# Fitting an antibody to a Marinimicrobium polyketide cyclase family protein

A glutamate on one of the target's strands marks this site, its negative charge set among tyrosines and prolines. The target is a polyketide cyclase/dehydrase/lipid transport protein from Marinimicrobium, and the binder is an antibody Fv. All structures and outcomes here come from computation, and none from experiment.

Target sequence: MLFFDTEYLIRRPLTDVFSCLSDFQRYLMQLPEFYGAHLTTDDSSIAPGKVYWISVPEADYAYRTRLELIEVCSPERLVYDYQYTALENDTPLSAKEGPMPWDRARVALTCSACEEGTRVSAQMWVFGVQGFLARWKVNALKTTSARAQKSANDNMVRVIENLLDDSAADR

Starting design: VH: QVQLVQSGAEVKKPGASVKVSCKASGYIFFFDFIHWVRQAPGQGLEWMGRIIFVDGRTKYAPRLQDRVTMTRDTSTSTVYMELSSLRSEDTAVYYCARYAFVSLQYWGQGTTVTVSS VL: DVVMTQSPLSLPVTLGQPASISCKSSQSLLRSDGRTYLNWFQQRPGQSPRRLIYEVSNRDSGVPDRFSGSGSGTDFTLKISRVEAEDVGVYYCMQSIQLPFTFGQGTRLEIK

The predicted pose of the binder on its target:
């Protein structure tokens, strides 16, 4: 089920932009949406099958997110799975009791060069939407997610452009 | 550059209710844990409760749980704290704060609520 | 509830001299994840609280290195190596190991 389809412009070269976007450790925790969370991963290379964990522990409640790289085709395509699990009193909430009416999402990023820099097209699909109530909740969340996604796109552009500028300054 | 922006000062009579809003500047709430803390004049800080924005689940301080309600509006990305049956001792500055790095990193500017007859 | 006790409650300090604030909790702030949930806040006159230190000793971005935190278990200390005029305000410790979050009474730092 398609959840969002959006695009944005990063005013930097295609290969630099893709190298940054495919490396969650460089930028993800600098986004306001994730600031203050923990990102953990292993020492494996950036390739299909690599897994990252995002955690936000708060007293008796936490979020745990699994990100898995599915496709890494430099410099033009990145696909990853996103699975969100909520905990209460250290007990994982079921998908039925959790904050999401789905059990998994897939994000596909397609990058292309343009005159002004790099155009990024992003799509998200959700899976495991079971029954009438879940479909109704997904439709309600699409409206909220569209505004949040637009804000997140603007923050992504700013953070990545700043990171690429700082890297150039460090040379 | 994350900032939390709260609604303006309020003057209330005993027995009334007050509803304070909190909104992010620079991004839109979604997965955020938003806490409320109050401070009476010349006093320390008192934790009131917390709302999880994405699903609306709340926890309240036991002392306040019969009078406090925290809600969110997903269409406006806004959090609300409502305190009912106001008393003079509820006169305080009310802060919203965002959970980050195992505690309360970003604080709103505060909302002064004055309860007087 | 976890009780947080600060001392001193009033701390007059000569400019350029060190300051030290003690915070004690009624129970250990060490959780099974290996983290210690003790935080320090500064509130300047007329302003919102500002977090200085999280997890005992980690300074927030933009906090001067003259501020340092230490301690373990139930006993914690905030130190200012050389007090400056802008350090005037009230300092609070806070535990975040469990809800409700609880604060110390506050330590008012003033320049003599």
């Amino acid at each position: 089920m398609l959840f969002f389809d959006t695009e944005y412009l990063i005013r930097r070269p295609l290969t630099d932009v893709f190298s940054c976007l495919s490396d969650f450790q460089r930028y993800l925790m600098q986004l306001p949406e994730f600031y203050g969370a923990h990102l953990t991963t292993d020492d494996s290379s950036i390739a299909p099958g690599k897994v990252y964990w995002i955690s936000v522990p708060e007293a008796d409640y936490a979020y745990r997110t699994r990100l898995e790289l599915i496709e890494v085709c430099s410099p033009e395509r990145l696909v990853y799975d996103y699975q969100y699990t909520a905990l209460e009193n250290d007990t994982p909430l079921s998908a039925k009791e959790g904050p999401m009416p789905w059990d998994r999402a897939r994000v596909a990023l397609t990058c292309s060069a343009c005159e002004e820099g790099t155009r990024v097209s992003a799509q998200m699909w959700v899976f495991g939407v079971q029954g009438f109530l879940a479909r109704w909740k997904v439709n309600a969340l699409k409206t909220t997610s569209a505004r949040a996604q637009k804000s997140a796109n603007d923050n992504m552009v700013r953070v990545i452009e700043n990171l690429l500028d700082d890297s150039a300054a460090d040379r | 550059q994350v900032q939390l922006v709260q609604s303006g000062a309020e003057v209330k009579k005993p027995g009334a209710s007050v509803k304070v809003s909190c909104k992010a500047s620079g991004y839109i709430f979604f997965f955020d844990f938003i806490h409320w803390v109050r401070q009476a004049p010349g006093q320390g800080l008192e934790w009131m409760g917390r709302i999880i924005f994405v699903d609306g689940r709340t926890k309240y301080a036991p002392r306040l749980q019969d009078r406090v309600t925290m809600t969110r509006d997903t269409s406006t990305s806004t959090v609300y704290m409502e305190l009912s049956s106001l008393r003079s001792e509820d006169t305080a500055v009310y802060y919203c704060a965002r959970y980050a790095f195992v505690s309360l990193q970003y604080w709103g500017q505060g909302t002064t609520v004055t309860v007087s007859s | 509830d976890v009780v947080m006790t600060q001392s001193p409650l009033s701390l007059p300090v000569t400019l350029g001299q060190p300051a030290s604030i003690s915070c004690k909790s009624s129970q250990s702030l060490l959780r099974s994840d290996g983290r210690t949930y003790l935080n320090w806040f500064q509130q300047r006159p007329g302003q919102s609280p500002r977090r200085l230190i999280y997890e005992v000793s980690n300074r927030d971005s933009g906090v001067p290195d003259r501020f340092s935190g230490s301690g373990s278990g139930t006993d914690f200390t905030l130190k200012i190596s050389r007090v400056e005029a802008e350090d005037v305000g009230v300092y609070y410790c806070m535990q975040s190991i469990q809800l409700p979050f609880t604060f110390g009474q506050g330590t008012r730092l003033e320049i003599k």

Binder residues carry H: or L: for the heavy or light chain, and unprefixed residues belong to the target. Numbering is sequential along each chain, following no antibody scheme.

At the start, Glu58 forms a salt bridge with H:Arg50 and a hydrogen bond with H:His35. Aromatic residues in CDR-H1 meet Tyr61, Tyr63 and Tyr84, while CDR-H3 lies against Tyr35 and Pro57. Each mutant is built on the current lead, initially this design, and compared with it.

Mutant 1. Q: Is L:p.Phe101Trp expected to enhance or reduce affinity? A: It is expected to reduce it greatly. In CDR-L3, L:Phe101 only grazes Glu58 and Ala59, and with tryptophan there is no reliable model of the complex. The larger ring may crowd the residues around Glu58. The starting design stays.

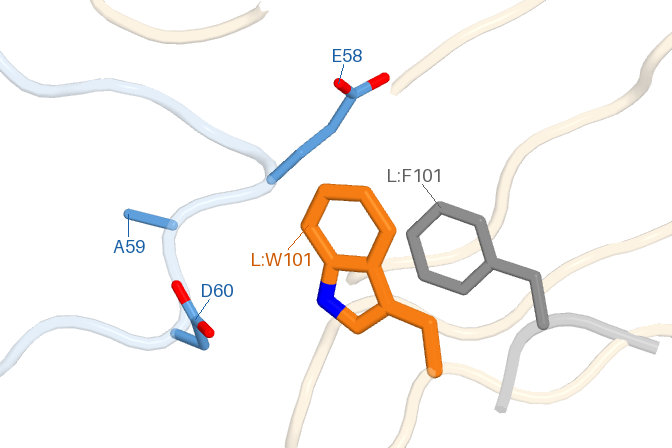
L:p.Phe101Trp near Glu58, Ala59 and Asp60, with the old side chain gray, the new one orange and target residues blue. Each close-up shows one of several predicted models, with close polar atoms joined by dashes; a bond that most other predictions lack is treated as absent in the text.

Mutant 2. Q: Would H:p.Asp55Lys + L:p.Arg31Thr + L:p.Arg35His + L:p.Phe101Leu make a stronger or weaker binder? A: Much weaker, by prediction. Beforehand, H:Asp55 rests on Pro99, L:Arg31 hydrogen-bonds to the Ala59 backbone, L:Arg35 bonds to His38, and L:Phe101 skims Glu58. The mutant reverses a charge and shortens both arginine donors, and it cannot be placed with confidence. No single edit can be blamed, and all are dropped.

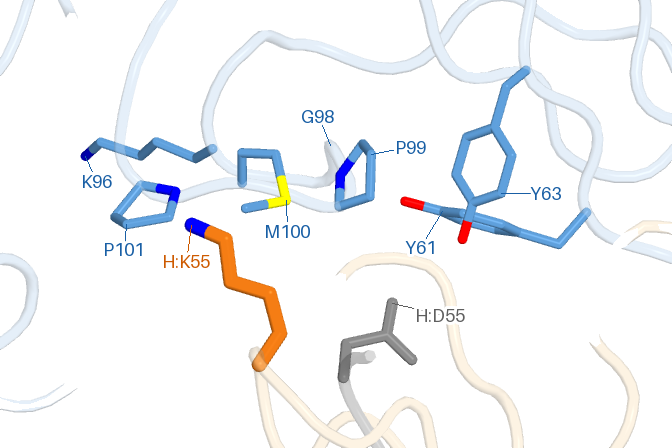
H:p.Asp55Lys near Tyr61, Tyr63, Lys96 and Pro99.

Mutant 3. Q: How does H:p.Tyr27Trp + H:p.Ile52Leu + L:p.Ile97Leu + L:p.Leu99Thr alter the interaction? A: The predicted interaction is diminished. H:Trp27 keeps the tyrosine's contact with Pro32 but loses Glu33. H:Leu52 still meets Tyr61, and both light-chain positions remain marginal. Elsewhere, L:Arg31 trades packing against Ala59 for a salt bridge with Asp90. Lost packing may outweigh that new bridge, and the current lead stands.

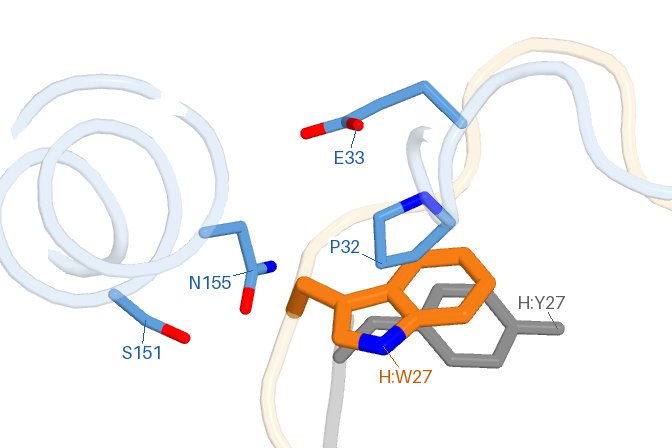
H:p.Tyr27Trp with Pro32, Glu33, Ser151 and Asn155.

Mutant 4. Q: Is H:p.Phe101Gly + L:p.Arg35Tyr likely to hurt the interaction? A: No, it is predicted to help. In CDR-H3, H:Phe101 lies against Tyr35 and Gly36. Glycine gives up that packing and moves the backbone hydrogen bond from Gly36 to Tyr35. L:Tyr35 sits against His38 without the arginine's hydrogen bond. Further off, H:Ile28 gains a backbone bond to Glu33 and contact with Ala152, H:Phe30 moves from Met100 to Phe3, and H:Arg57 loses its bond to Tyr61. A less bulky CDR-H3 may let the antibody settle differently, though neither edit is tested alone. Both are carried forward.

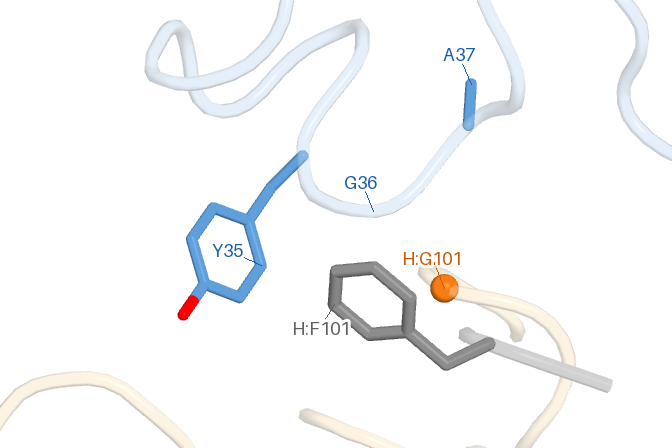
H:p.Phe101Gly beside Tyr35, Gly36 and Ala37.

Mutant 5. Q: Does H:p.Phe31Arg + H:p.Arg50Tyr impair binding? A: Yes, predicted binding is severely impaired. H:Phe31 nestles among Tyr63, Tyr84 and Met100, a largely nonpolar patch suited to a ring. H:Arg50 pairs with Glu58, whose charge tyrosine cannot balance. No dependable binding mode emerges, and either change could be responsible. Neither is kept.

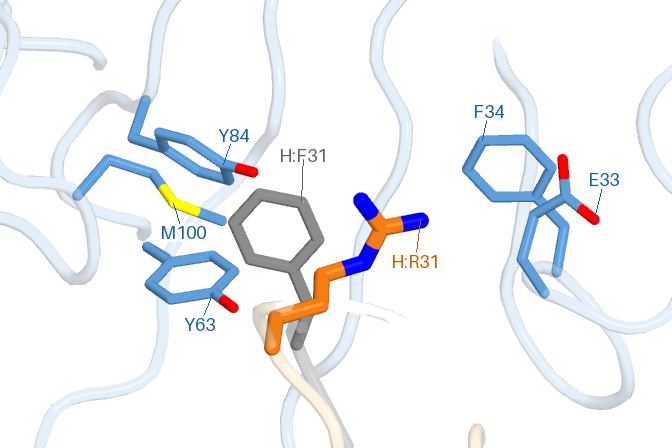
H:p.Phe31Arg among Tyr63, Tyr84 and Met100.

Mutant 6. Q: Is H:p.Ile28Phe expected to raise or lower affinity? A: It is expected to raise it. This CDR-H1 position keeps its backbone bond to Glu33 and its packing against Glu33 and Ala152, while the ring also reaches Ser145, Ala148 and Gln149. H:Arg57 regains its bond to Tyr61. Small side chains on the helix probably leave room for a broad, flat group, which buries more surface than isoleucine. This becomes the current lead.

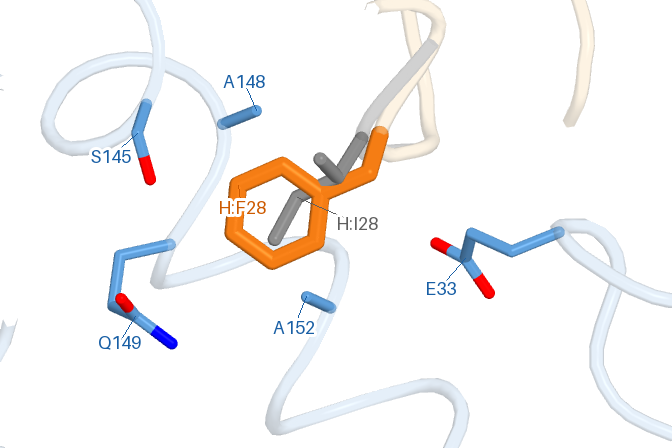
H:p.Ile28Phe with Glu33, Ser145, Ala148, Gln149 and Ala152.

Mutant 7. Q: With H:p.Ile52Ser, would you call the binder stronger or weaker? A: Weaker, as modelled. In CDR-H2, isoleucine leans on Tyr61 and Tyr63. Serine instead hydrogen-bonds to Tyr63, and H:Asp55 gains bonds to both tyrosines, while contacts from H:Val102 to Pro57 and L:Tyr54 to Gly36 disappear. Hydrogen bonds must compete with water, so they may not repay the lost hydrophobic packing. Isoleucine stays.

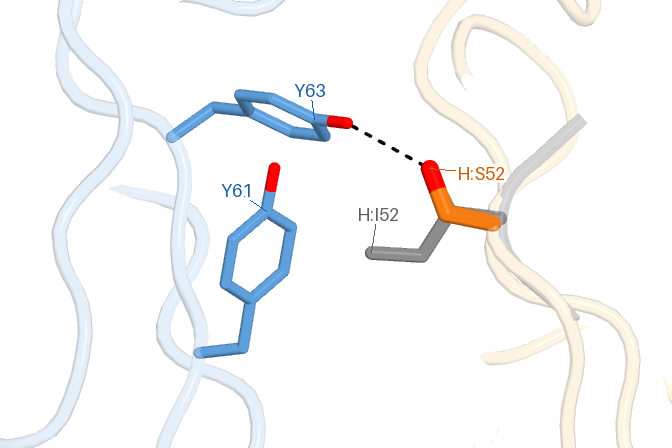
H:p.Ile52Ser beside Tyr61 and Tyr63.

Mutant 8. Q: What does H:p.Phe30Ile + H:p.Gln105Arg do to the interaction? A: It weakens the computed interaction. H:Ile30 packs against Met100 and Leu141, where phenylalanine only brushes Leu141, and H:Arg105 meets Tyr35 as glutamine does. However, H:Phe28 loses Gln149 and H:Phe29 loses Thr144. The local gain may come at the cost of the loop's fit along the helix. The pair is set aside.

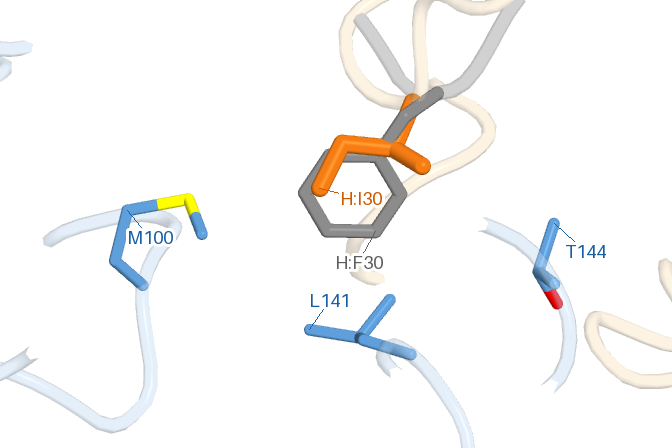
H:p.Phe30Ile near Met100, Leu141 and Thr144.

Mutant 9. Q: Would H:p.Phe28Arg + H:p.Arg50Gly be likely to harm binding? A: Yes, the predicted harm is large. One edit replaces the ring on the helix with a flexible, charged chain, and the other deletes the salt bridge to Glu58. As in mutant 5, which also replaces H:Arg50, the model finds no convincing complex. That suggests the bridge matters, without isolating it. The current lead is unchanged.

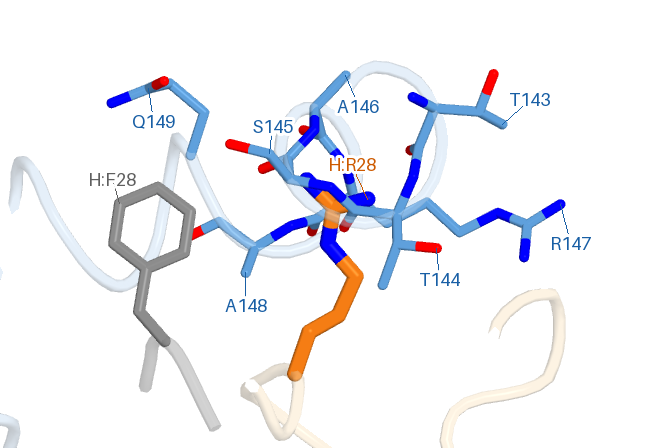
H:p.Phe28Arg, overlaid on the earlier design's pose, beside Thr143 through Gln149.

Mutant 10. Q: Is binding impaired by H:p.Gly26Ser + H:p.Phe29Arg? A: Yes, and heavily, in the prediction. The backbone bond from H:Gly26 to Asn155 vanishes, and serine finds no lasting partner. H:Arg29 leaves the phenylalanine's place on Thr144 to bond with the backbone of Pro32 and Glu33. Meanwhile H:Tyr27 loses Pro32, and H:Phe28 loses Ser145 and its bond to Glu33. CDR-H1 appears to rearrange, and both edits are discarded.

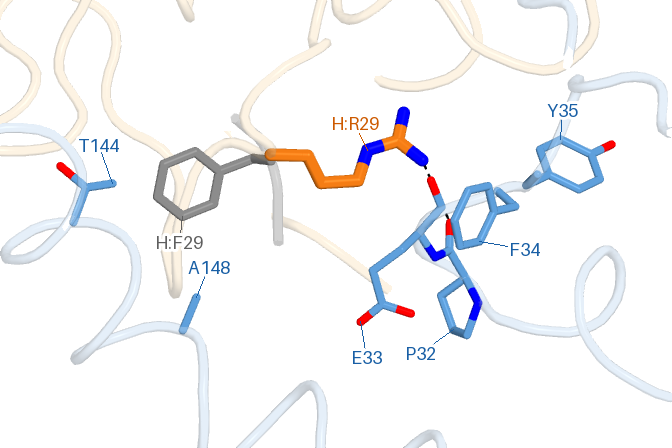
H:p.Phe29Arg with Pro32, Glu33, Thr144 and Ala148.

Mutant 11. Q: Should H:p.Gly101Asp + L:p.Arg31Tyr + L:p.Tyr54His + L:p.Asp60Glu enhance or reduce affinity? A: A large reduction is expected. H:Asp101 touches Gly36 but lacks glycine's backbone bond to Tyr35. L:Tyr31 loses the arginine's bond to Ala59, L:His54 gives up the contact with Gly36, and L:Glu60 drops the aspartate's bond to Tyr35 despite having the same charge. H:Phe28 also shifts along the helix. The losses plausibly add up, and nothing is carried forward.

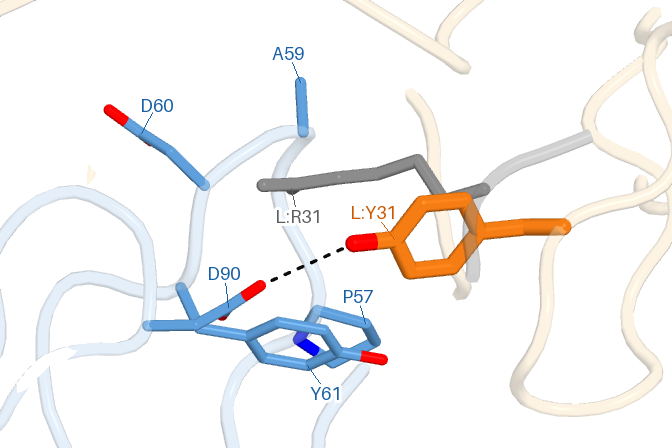
L:p.Arg31Tyr near Pro57, Ala59, Tyr61 and Asp90.

Mutant 12. Q: Is the binder stronger or weaker with H:p.Gly26Thr + H:p.Val102Met? A: It is predicted to be weaker. H:Thr26 exchanges the Asn155 bond for contact with Ser151. H:Met102 leaves valine's spot on Pro57 and only skirts Gly36 and His38. H:Tyr27 moves from Pro32 to the helix, and H:Phe28 lets go of Glu33. The resemblance to mutant 10 suggests that the loop needs glycine's backbone freedom at H:26. The current lead holds.

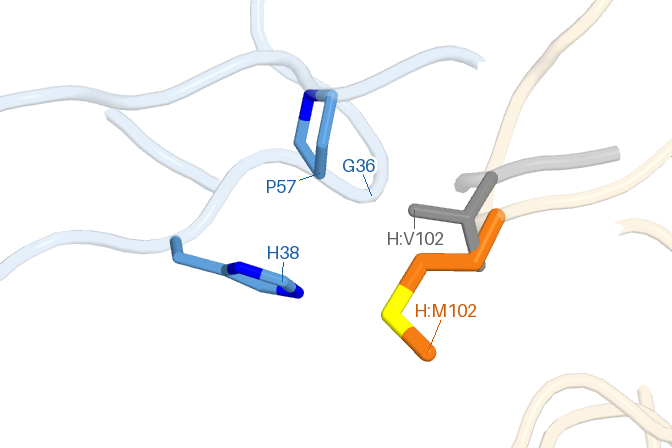
H:p.Val102Met with Gly36, His38 and Pro57.

Mutant 13. Q: How does L:p.Ser61Ala change the interaction? A: It leaves the predicted interaction about the same. This CDR-L2 residue bonds to Tyr35 through its backbone, which alanine does too, so the hydroxyl appears dispensable. With no clear gain, serine stays.

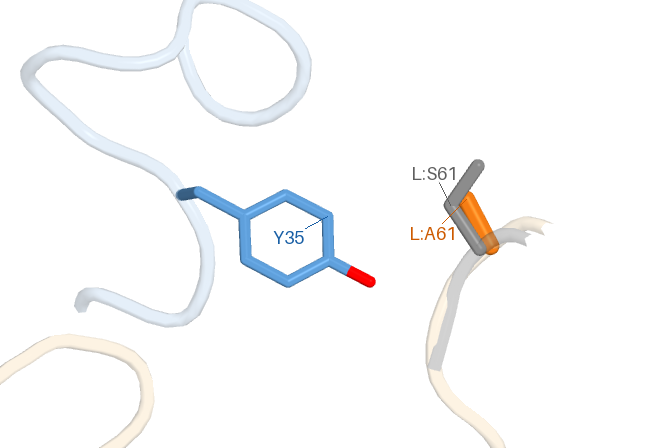
L:p.Ser61Ala beside the target's Tyr35.

Mutant 14. Q: Is H:p.Arg57Leu + L:p.Tyr35Asn likely to hurt binding? A: Yes, it is predicted to hurt. H:Arg57 lies along Tyr61 and hydrogen-bonds to it and to the Glu97 backbone. Leucine, shorter and nonpolar, makes no consistent contact. L:Asn35 keeps the packing against His38 and adds a hydrogen bond, so losing the arginine is the likelier cause. Neither edit is adopted.

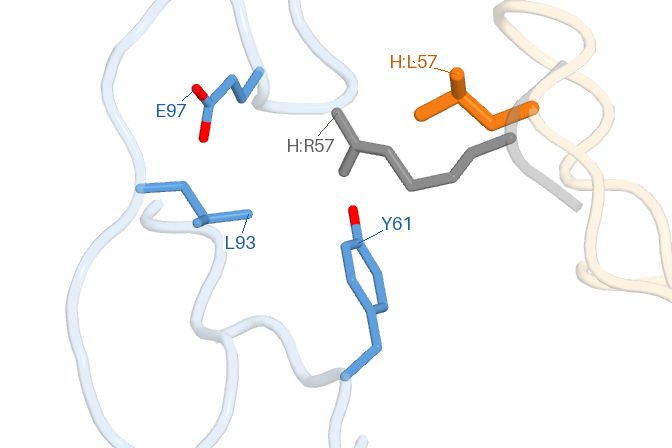
H:p.Arg57Leu near Tyr61, Leu93 and Glu97.

Mutant 15. Q: Does H:p.Phe53Tyr + H:p.Val102Gly + H:p.Ser103Gly + H:p.Gln105Arg impair binding? A: No, it improves predicted binding. H:53 and H:103 make no stable target contact before or after, H:Gly102 gives up Pro57, and H:Arg105 stays against Tyr35. The new contact is between H:Ala100 and Tyr35. A run of glycines may let CDR-H3 fold closer, but the contacts explain little, and H:p.Gln105Arg also appears in the less favorable mutant 8. All four edits are kept.

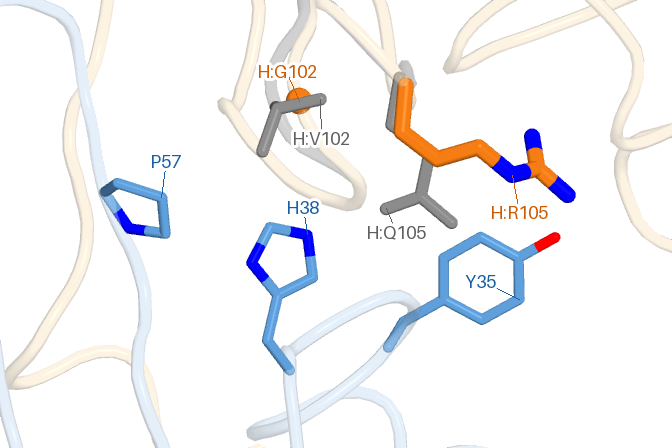
H:p.Gln105Arg and H:p.Val102Gly with Tyr35, His38 and Pro57.

Mutant 15, which inherits the edits of mutants 4 and 6, is the best design overall. It is predicted to bind far better than the start, with a confidently modelled interface.

Final design: VH: QVQLVQSGAEVKKPGASVKVSCKASGYFFFFDFIHWVRQAPGQGLEWMGRIIYVDGRTKYAPRLQDRVTMTRDTSTSTVYMELSSLRSEDTAVYYCARYAGGGLRYWGQGTTVTVSS VL: DVVMTQSPLSLPVTLGQPASISCKSSQSLLRSDGYTYLNWFQQRPGQSPRRLIYEVSNRDSGVPDRFSGSGSGTDFTLKISRVEAEDVGVYYCMQSIQLPFTFGQGTRLEIK

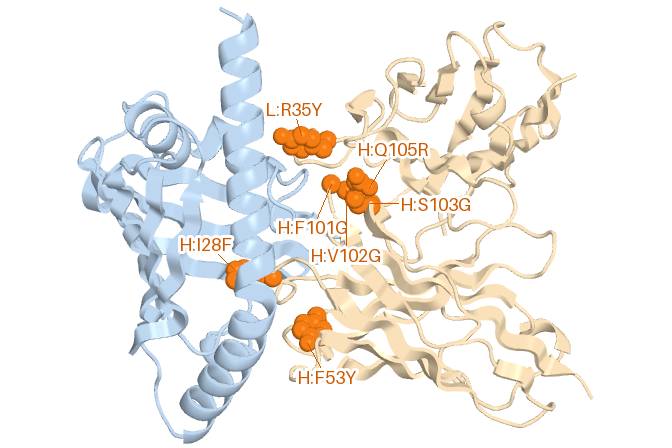
The final complex, with the target pale blue, the binder pale orange and side chains that differ from the start as orange spheres.

So what does this target want? Around Glu58, the predictions favor a positive charge at H:50, with H:His35 as a hydrogen-bond partner. The neighboring tyrosines suit hydrophobic packing from H:Phe31, H:Phe33 and H:Ile52, plus the long reach of H:Arg57. The helix favors an aromatic ring at H:28, the only gain traced to a single edit, in a loop that retains H:Gly26 and H:Phe29. Near the target's Tyr35, the predictions favor a glycine-rich CDR-H3 that bonds through its backbone, while L:Arg31, L:Tyr54 and L:Asp60 hold Ala59, Gly36 and Tyr35 respectively.

They disfavor tryptophan at L:101 and serine at H:52. On the less direct evidence of combined edits, they also disfavor removing H:Arg50, adding a side chain at H:26 and replacing CDR-H1 phenylalanines with arginine. A new hydrogen bond or salt bridge is no promise of better predicted binding when existing packing is lost along with it.